# Edits to a minibinder against an RlpA family protein

A helix-borne tryptophan was the most distinctive residue of the target site, offering a broad aromatic face and a hydrogen-bond donor. The target was a septal ring lytic transglycosylase RlpA family protein from Nibrella, possibly a single domain of it, and the binder was an 88-residue, three-helix design. All structures and binding outcomes here were computed predictions, not measurements.

Target: MIFHNRLGKQSGTLSGRNLILGLCCMVYLAACNATTSSDTQKVLETQNGMATYYSKWFQGKETANGENFDNRDPTAAHRTYPLGTVVRVTNLEEGGKSVVVRINDRGPYGENWEEGTIIDLSQAAAKQLGMMKDGQVDVKVEVLTWGDNQRVDEPK

Starting binder: SKSREEREERRRRVYRRQMREGEDKKKEFEEKLKEGKKLSPEEIEFLREAIEDHRENVDIVDLLDEERKQLKDMLDELEELLEELENQ

Computed backbone of the complex, before any changes:
Amino acid sequence: MIFHNRLGKQSGTLSGRNLILGLCCMVYLAACNATTSSDTQKVLETQNGMATYYSKWFQGKETANGENFDNRDPTAAHRTYPLGTVVRVTNLEEGGKSVVVRINDRGPYGENWEEGTIIDLSQAAAKQLGMMKDGQVDVKVEVLTWGDNQRVDEPK
Amino acid sequence: SKSREEREERRRRVYRRQMREGEDKKKEFEEKLKEGKKLSPEEIEFLREAIEDHRENVDIVDLLDEERKQLKDMLDELEELLEELENQ
């Protein structure tokens, strides 16, 4: 009865046509700034392994840092990097590209990890890497900034 | 460039992952049906779009014809379950 929090949350997000337009503008400006920032940043650690990407089924599920997963955001899961860590992921296969993502979740676990997967990407990030046809690719993961493991719902 | 063996191993891993995820979702839909769960029109639309996106992905990903058929059959089952969820 009073449990329709979904509607309240979705209504806030459903001002989203305006939000989507704002995001497009911010993404264009951020791409310019990110290019400049990327040129000056040092790599703190490098790890090689494979990447996969989240299925669409995960949309809206809570991630390890308390966010709701959104396949449109440049985010990823990693087993050990502190939440909030920013990494550059580079597709090491022919025609490889790179993307910068923020670690907001834990994983991979189970068979994916056992088979060598070290990072699960949002689909937006996977599309930027050009990996949708391959489904799984060898990547280089470069830490640009260490996170602090802060959950979004816990004050410091 | 990857060796033939490495490409086949990657293909098998992708296939297994997609089958696992689909089977897990099928169990989730079956549980919702058993519980009489009512989904909003927005939830149904999201799930329908997700099935369509997976179907397009199955056509794109490098798979054997048999593997592609098995994934498509599983997505057909998910569509049938989603129709039942929509109609309850």

Initially, side chains from all three binder helices surrounded that tryptophan, Trp57. The binder's basic N-terminal region faced target Glu93, Glu111, Glu115 and Asp138. Each round edited the running best, beginning with this design.

## Round 1: R13Q+R17K

For R13Q+R17K, the model expected binding to fall sharply. In helix 1, Arg13 had lain against target Met50 and Glu115 and hydrogen-bonded to Gln136; the shorter, neutral glutamine held no lasting contact. Position 17 remained marginal as lysine. The binder shifted, and lost reach at position 13 was a plausible cause, though not isolated.

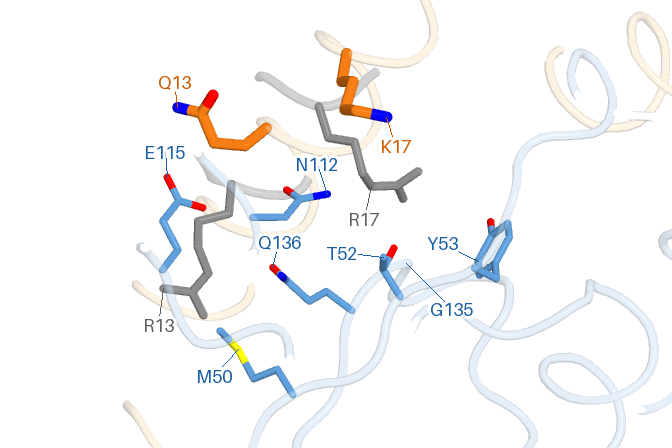
R13Q and R17K near target Met50, Asn112, Glu115 and Gln136, with old side chains gray, new ones orange and target residues blue. Each close-up shows one of several predicted models, with close polar atoms joined by dashes; only those that persist from model to model count as bonds in the text.

## Round 2: R10K+A50P

The complex bearing R10K+A50P was likely looser than with the running best. Binder Lys10 preserved arginine's salt bridge to target Glu93 and its hydrogen bond to the Gln136 backbone, and Pro50, like alanine, touched Trp57. However, binder Phe46 and His54 lost their packing, suggesting that proline distorted helix 2.

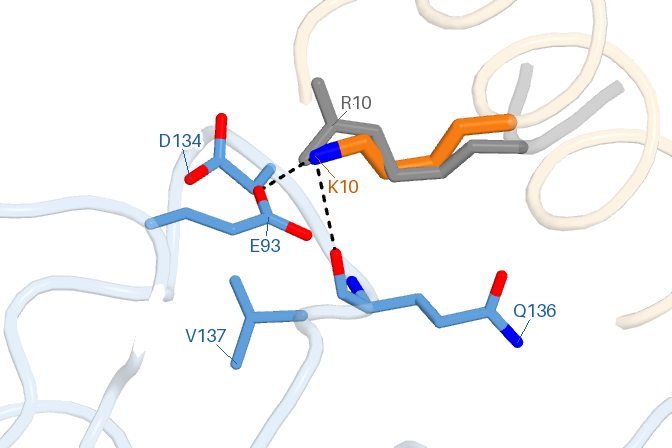
R10K near target Glu93, Asp134 and Gln136.

## Round 3: R10Y+L78F

R10Y+L78F probably made a much worse binder. Tyrosine removed the charge that paired with target Glu93, while phenylalanine enlarged a helix 3 residue resting on Trp57. No reliable pose emerged, so the new contacts could not be assessed.

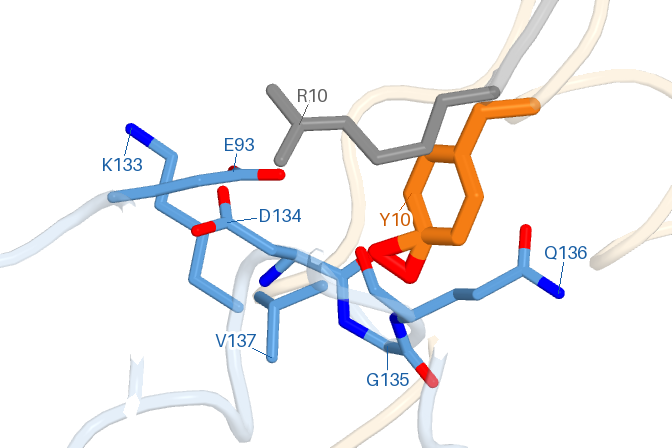
R10Y near target Glu93, Asp134 and Gln136.

## Round 4: R10Y+R20F

For R10Y+R20F, predicted binding dropped steeply, again without a dependable pose. Both helix 1 arginines had formed salt bridges, to target Glu93 and Glu111 respectively. The recurrence of R10Y pointed toward position 10.

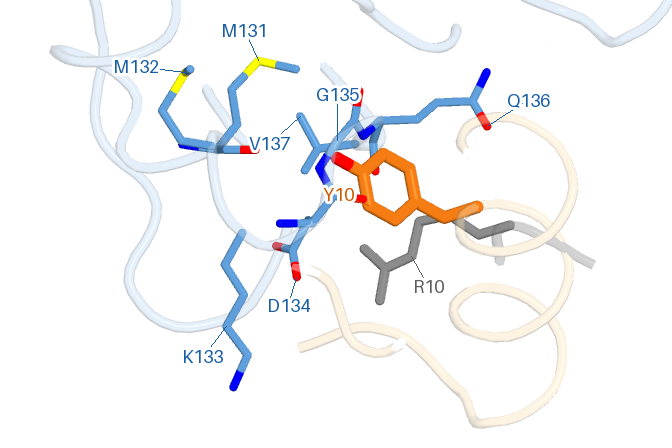
R10Y, overlaid on the earlier pose, near target Asp134 and Gln136.

## Round 5: K2L+R20K

With K2L+R20K, the complex was likely looser. In the binder's N-terminal loop, leucine still touched target Glu93 but could not reproduce Lys2's salt bridges to Glu93 and Asp138. Binder Lys20 also lost the bridge to Glu111, leaving either edit a possible cause.

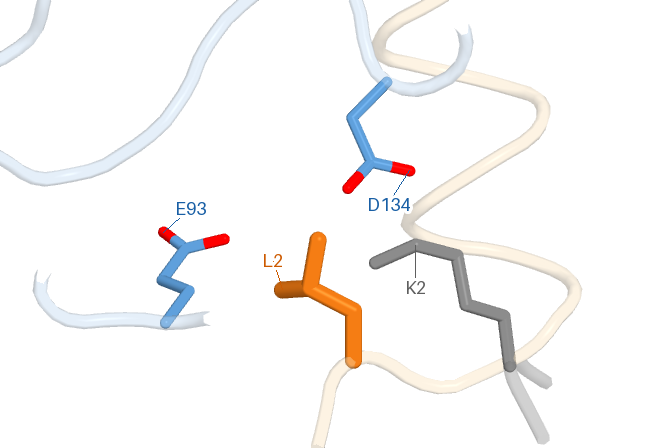
K2L near target Glu93 and Asp134, with the old binder overlaid on the new pose.

## Round 6: R20F+F46K

R20F+F46K probably gave a better binder and became the running best. Position 20 gave up its bridge to target Glu111, and position 46, in helix 2, left Gln59. Neither new side chain engaged the target consistently, so their contacts did not explain the gain. The Glu111 bridge appeared dispensable, strengthening suspicion of R10Y and K2L in the preceding rounds.

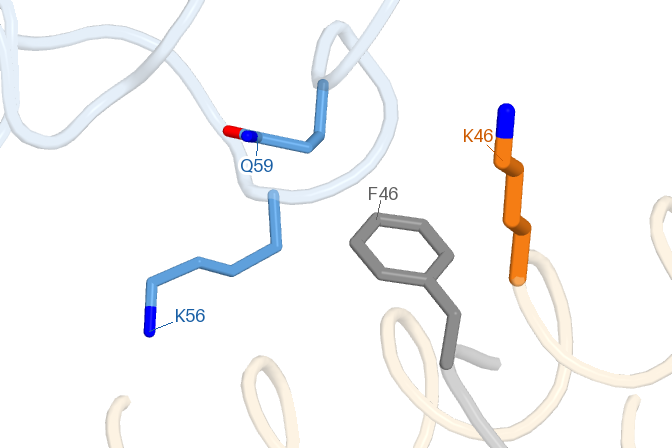
F46K near target Lys56 and Gln59.

## Round 7: R10D+L78P

For R10D+L78P, the model expected binding to fall sharply and found no credible pose. Binder Arg10 had by now bridged both target Glu93 and Asp134, which would be expected to repel aspartate. Proline could also have disrupted helix 3, where Leu78 had met Trp57.

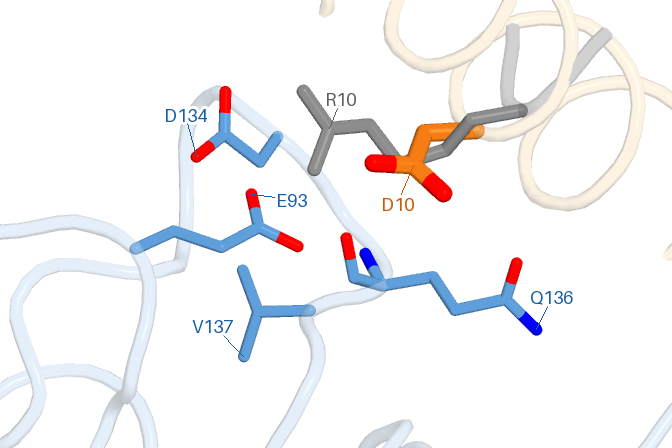
R10D, overlaid on the earlier pose, near target Glu93 and Asp134.

## Round 8: K2Q+D53S

The complex bearing K2Q+D53S was likely far looser. Unlike lysine, binder Gln2 did not hold target Glu93 or Asp138. Ser53, in helix 2, still touched Lys56 but lacked aspartate's complementary charge. The binder moved and its Arg10 lost both acidic partners, suggesting that one or both removed charges helped position it.

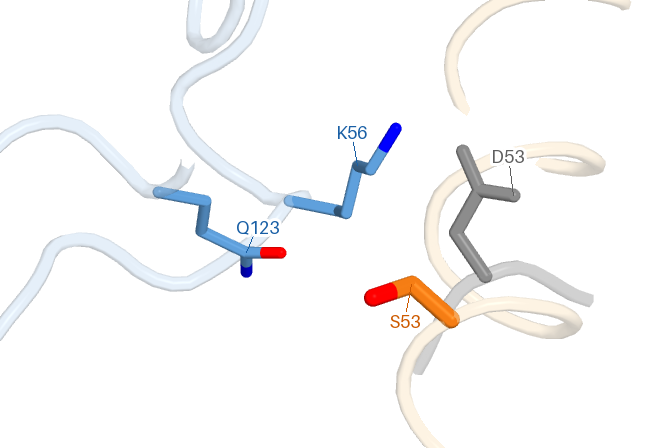
D53S near target Lys56 and Gln123.

## Round 9: D53L

D53L alone probably made a worse binder. Leucine lay against target Lys56 as aspartate had, while the distant binder Arg16 lost its bridges to Glu111 and Glu115. A purely hydrophobic side chain apparently suited the lysine's surroundings less well than a polar one.

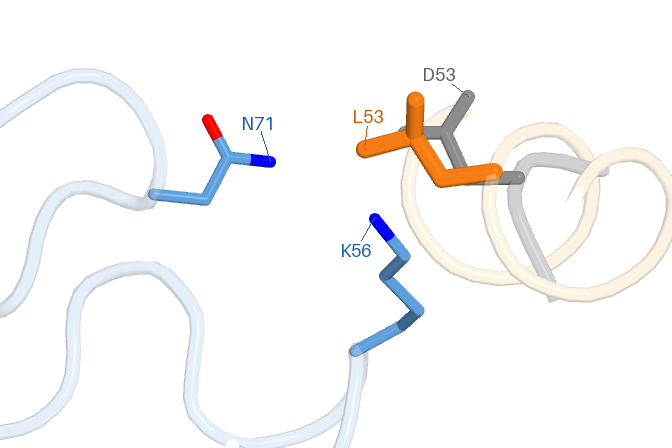
D53L near target Lys56 and Asn71.

## Round 10: K25Y

For K25Y, predicted binding fell steeply. In helix 1, Lys25 had rested on target Trp57, close to the like-charged Lys61. Tyrosine removed that apparent repulsion and touched both, but binder Arg10 lost target Asp134, and binder Asn57 lost its hydrogen bond to Tyr53. The rigid ring may have disturbed a fit that flexible lysine allowed.

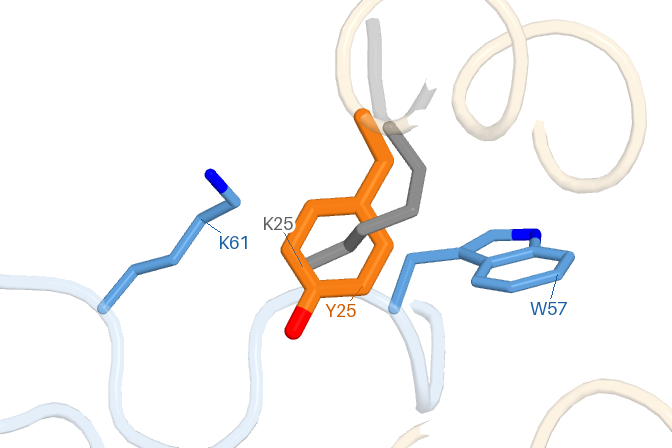
K25Y near target Trp57 and Lys61, with the old binder overlaid on the new pose.

## Round 11: H54P

With H54P, the complex was likely much looser. Binder His54 had only grazed target Lys56 and Trp57. Proline sat against Trp57, but binder Leu47 and Ile51 lost contact with it. Lacking a backbone amide hydrogen, proline probably deformed helix 2.

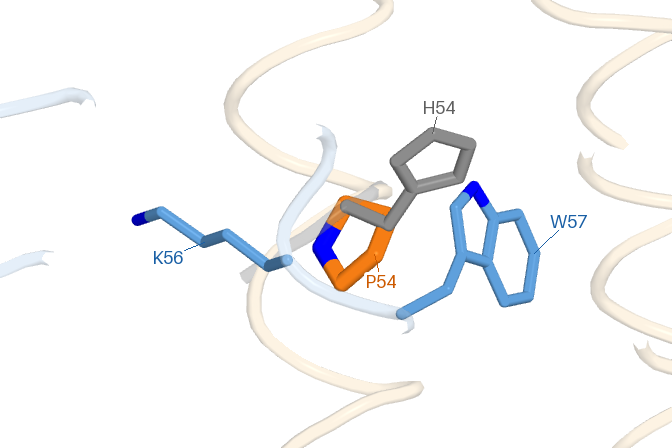
H54P near target Lys56 and Trp57, with the old binder overlaid on the new pose.

## Round 12: K2R+V61W

K2R+V61W probably gave a much worse binder. Arg2 retained lysine's bridges to target Glu93 and Asp138. In the loop after helix 2, Trp61 replaced a valine with little contact and hydrogen-bonded to target Tyr53, while binder Asn57 lost its own bond there. Tryptophan's bulk was the likelier cause, though it was not tested alone.

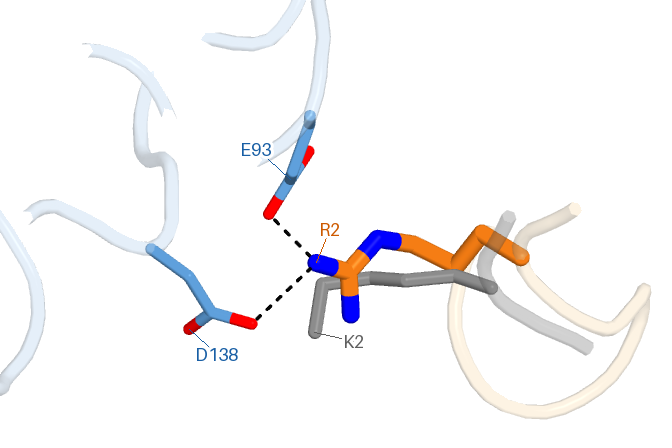
K2R near target Glu93 and Asp138.

## Round 13: N57Q+D62V

For N57Q+D62V, the model expected a large fall in binding. In helix 2, the longer Gln57 lost asparagine's hydrogen bond to target Tyr53. In the following loop, Val62 lost aspartate's backbone hydrogen bond to Lys133, perhaps by altering the loop's shape. The binder shifted, and its Arg10 left Glu93 and Asp134.

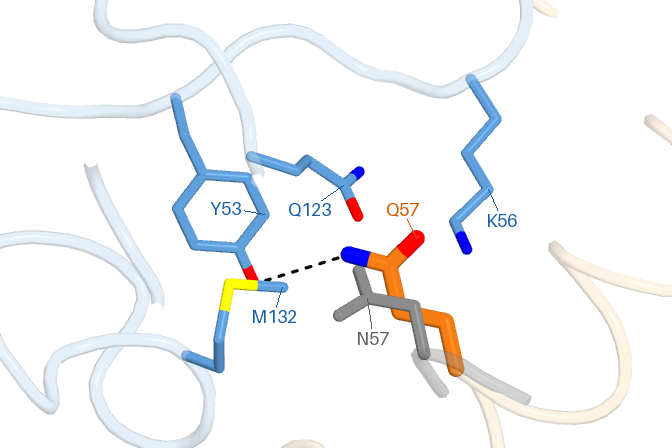
N57Q near target Tyr53, Lys56, Gln123 and Met132.

## Round 14: G22Y+E84K

The complex bearing G22Y+E84K was likely tighter, and this design became the running best. Binder Gly22 had made no lasting contact; tyrosine brushed target Trp57, and binder Glu21 and His54 gained contacts with that ring. Position 84, in helix 3, engaged the target as neither residue. Replacing glycine may have steadied helix 1 and helped enclose Trp57, but the edits were not separated.

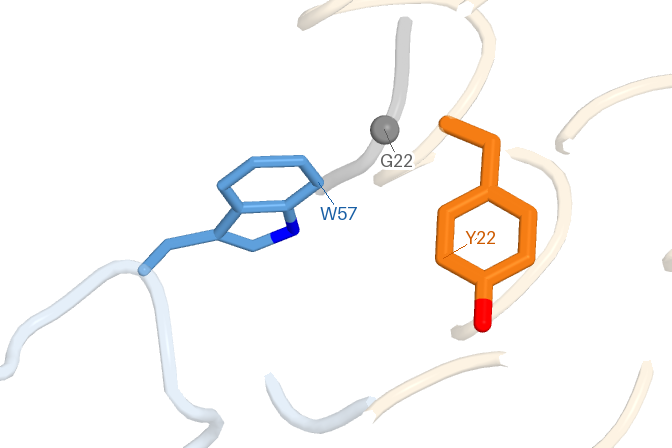
G22Y near target Trp57.

## Round 15: D53H+L78F

D53H+L78F was probably a neutral change and was not kept. Binder His53 still touched target Lys56 but lost a hydrogen bond that aspartate had formed with Gln123. Phe78 met Trp57 as leucine had, while binder Leu47 lost that contact. Barring offsetting effects, position 53 did not strictly require a negative charge, and L78F was unlikely to explain round 3.

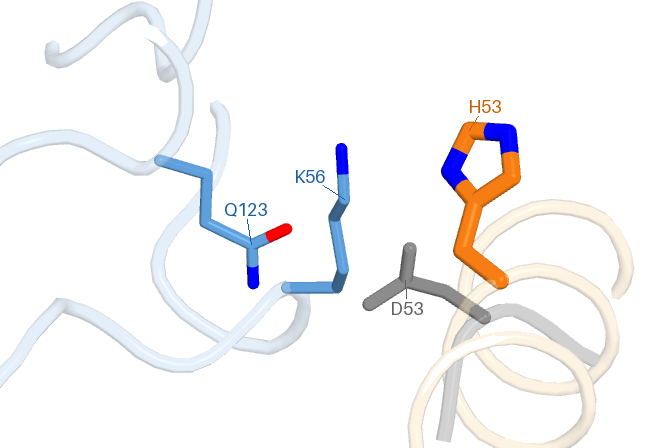
D53H near target Lys56 and Gln123.

## Round 16: L47N

For L47N, the model expected binding to rise, and the edit was kept. In helix 2, leucine's packing on target Trp57 gave way to a hydrogen bond, presumably between the asparagine carbonyl and the indole NH. Binder His54 lost its own hydrogen bond to Trp57, suggesting that asparagine took over that role.

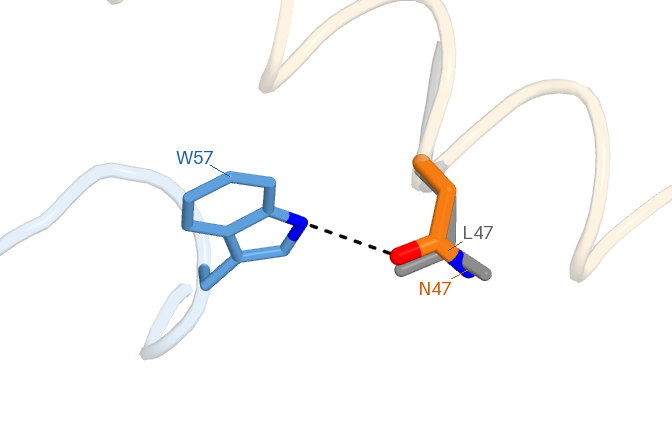
L47N near target Trp57.

## Final design

The best design carried R20F+G22Y+F46K+L47N+E84K. It was predicted to bind far better than the starting design, with a confidently modelled interface.

Final binder: SKSREEREERRRRVYRRQMFEYEDKKKEFEEKLKEGKKLSPEEIEKNREAIEDHRENVDIVDLLDEERKQLKDMLDELEELLEKLENQ

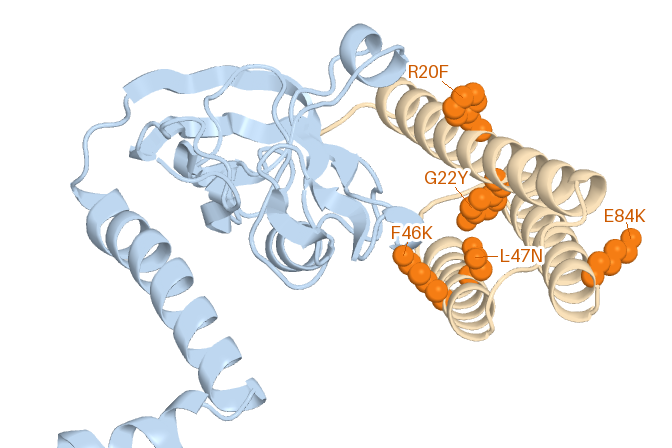
The final complex, with the target pale blue, the binder pale orange and side chains differing from the start as orange spheres.

## What the target wants from a binder

The predictions favored enclosing target Trp57 with binder Glu21, Tyr22, Lys25, Ala50, Ile51, His54 and Leu78, with Asn47 as a hydrogen-bond partner. They also favored long, basic binder side chains opposite the target's acids: Lys2 at Glu93 and Asp138, Arg10 at Glu93 and Asp134, and Arg13 and Arg16 at Glu115.

Elsewhere, the favored arrangement placed aspartate or histidine at binder position 53 beside target Lys56, Ile60 against Met132, and the Asp62 backbone against Lys133. Loss of binder Asn57's bond to Tyr53 accompanied several predicted declines, although the final interface did not show that bond.

The predictions argued against helical prolines, loss of positive charge at binder positions 2, 10 and 13, tyrosine at 25, leucine at 53 and probably tryptophan at 61. Only K25Y, D53L and H54P among these were tested alone, so the rest remained inferences from paired edits.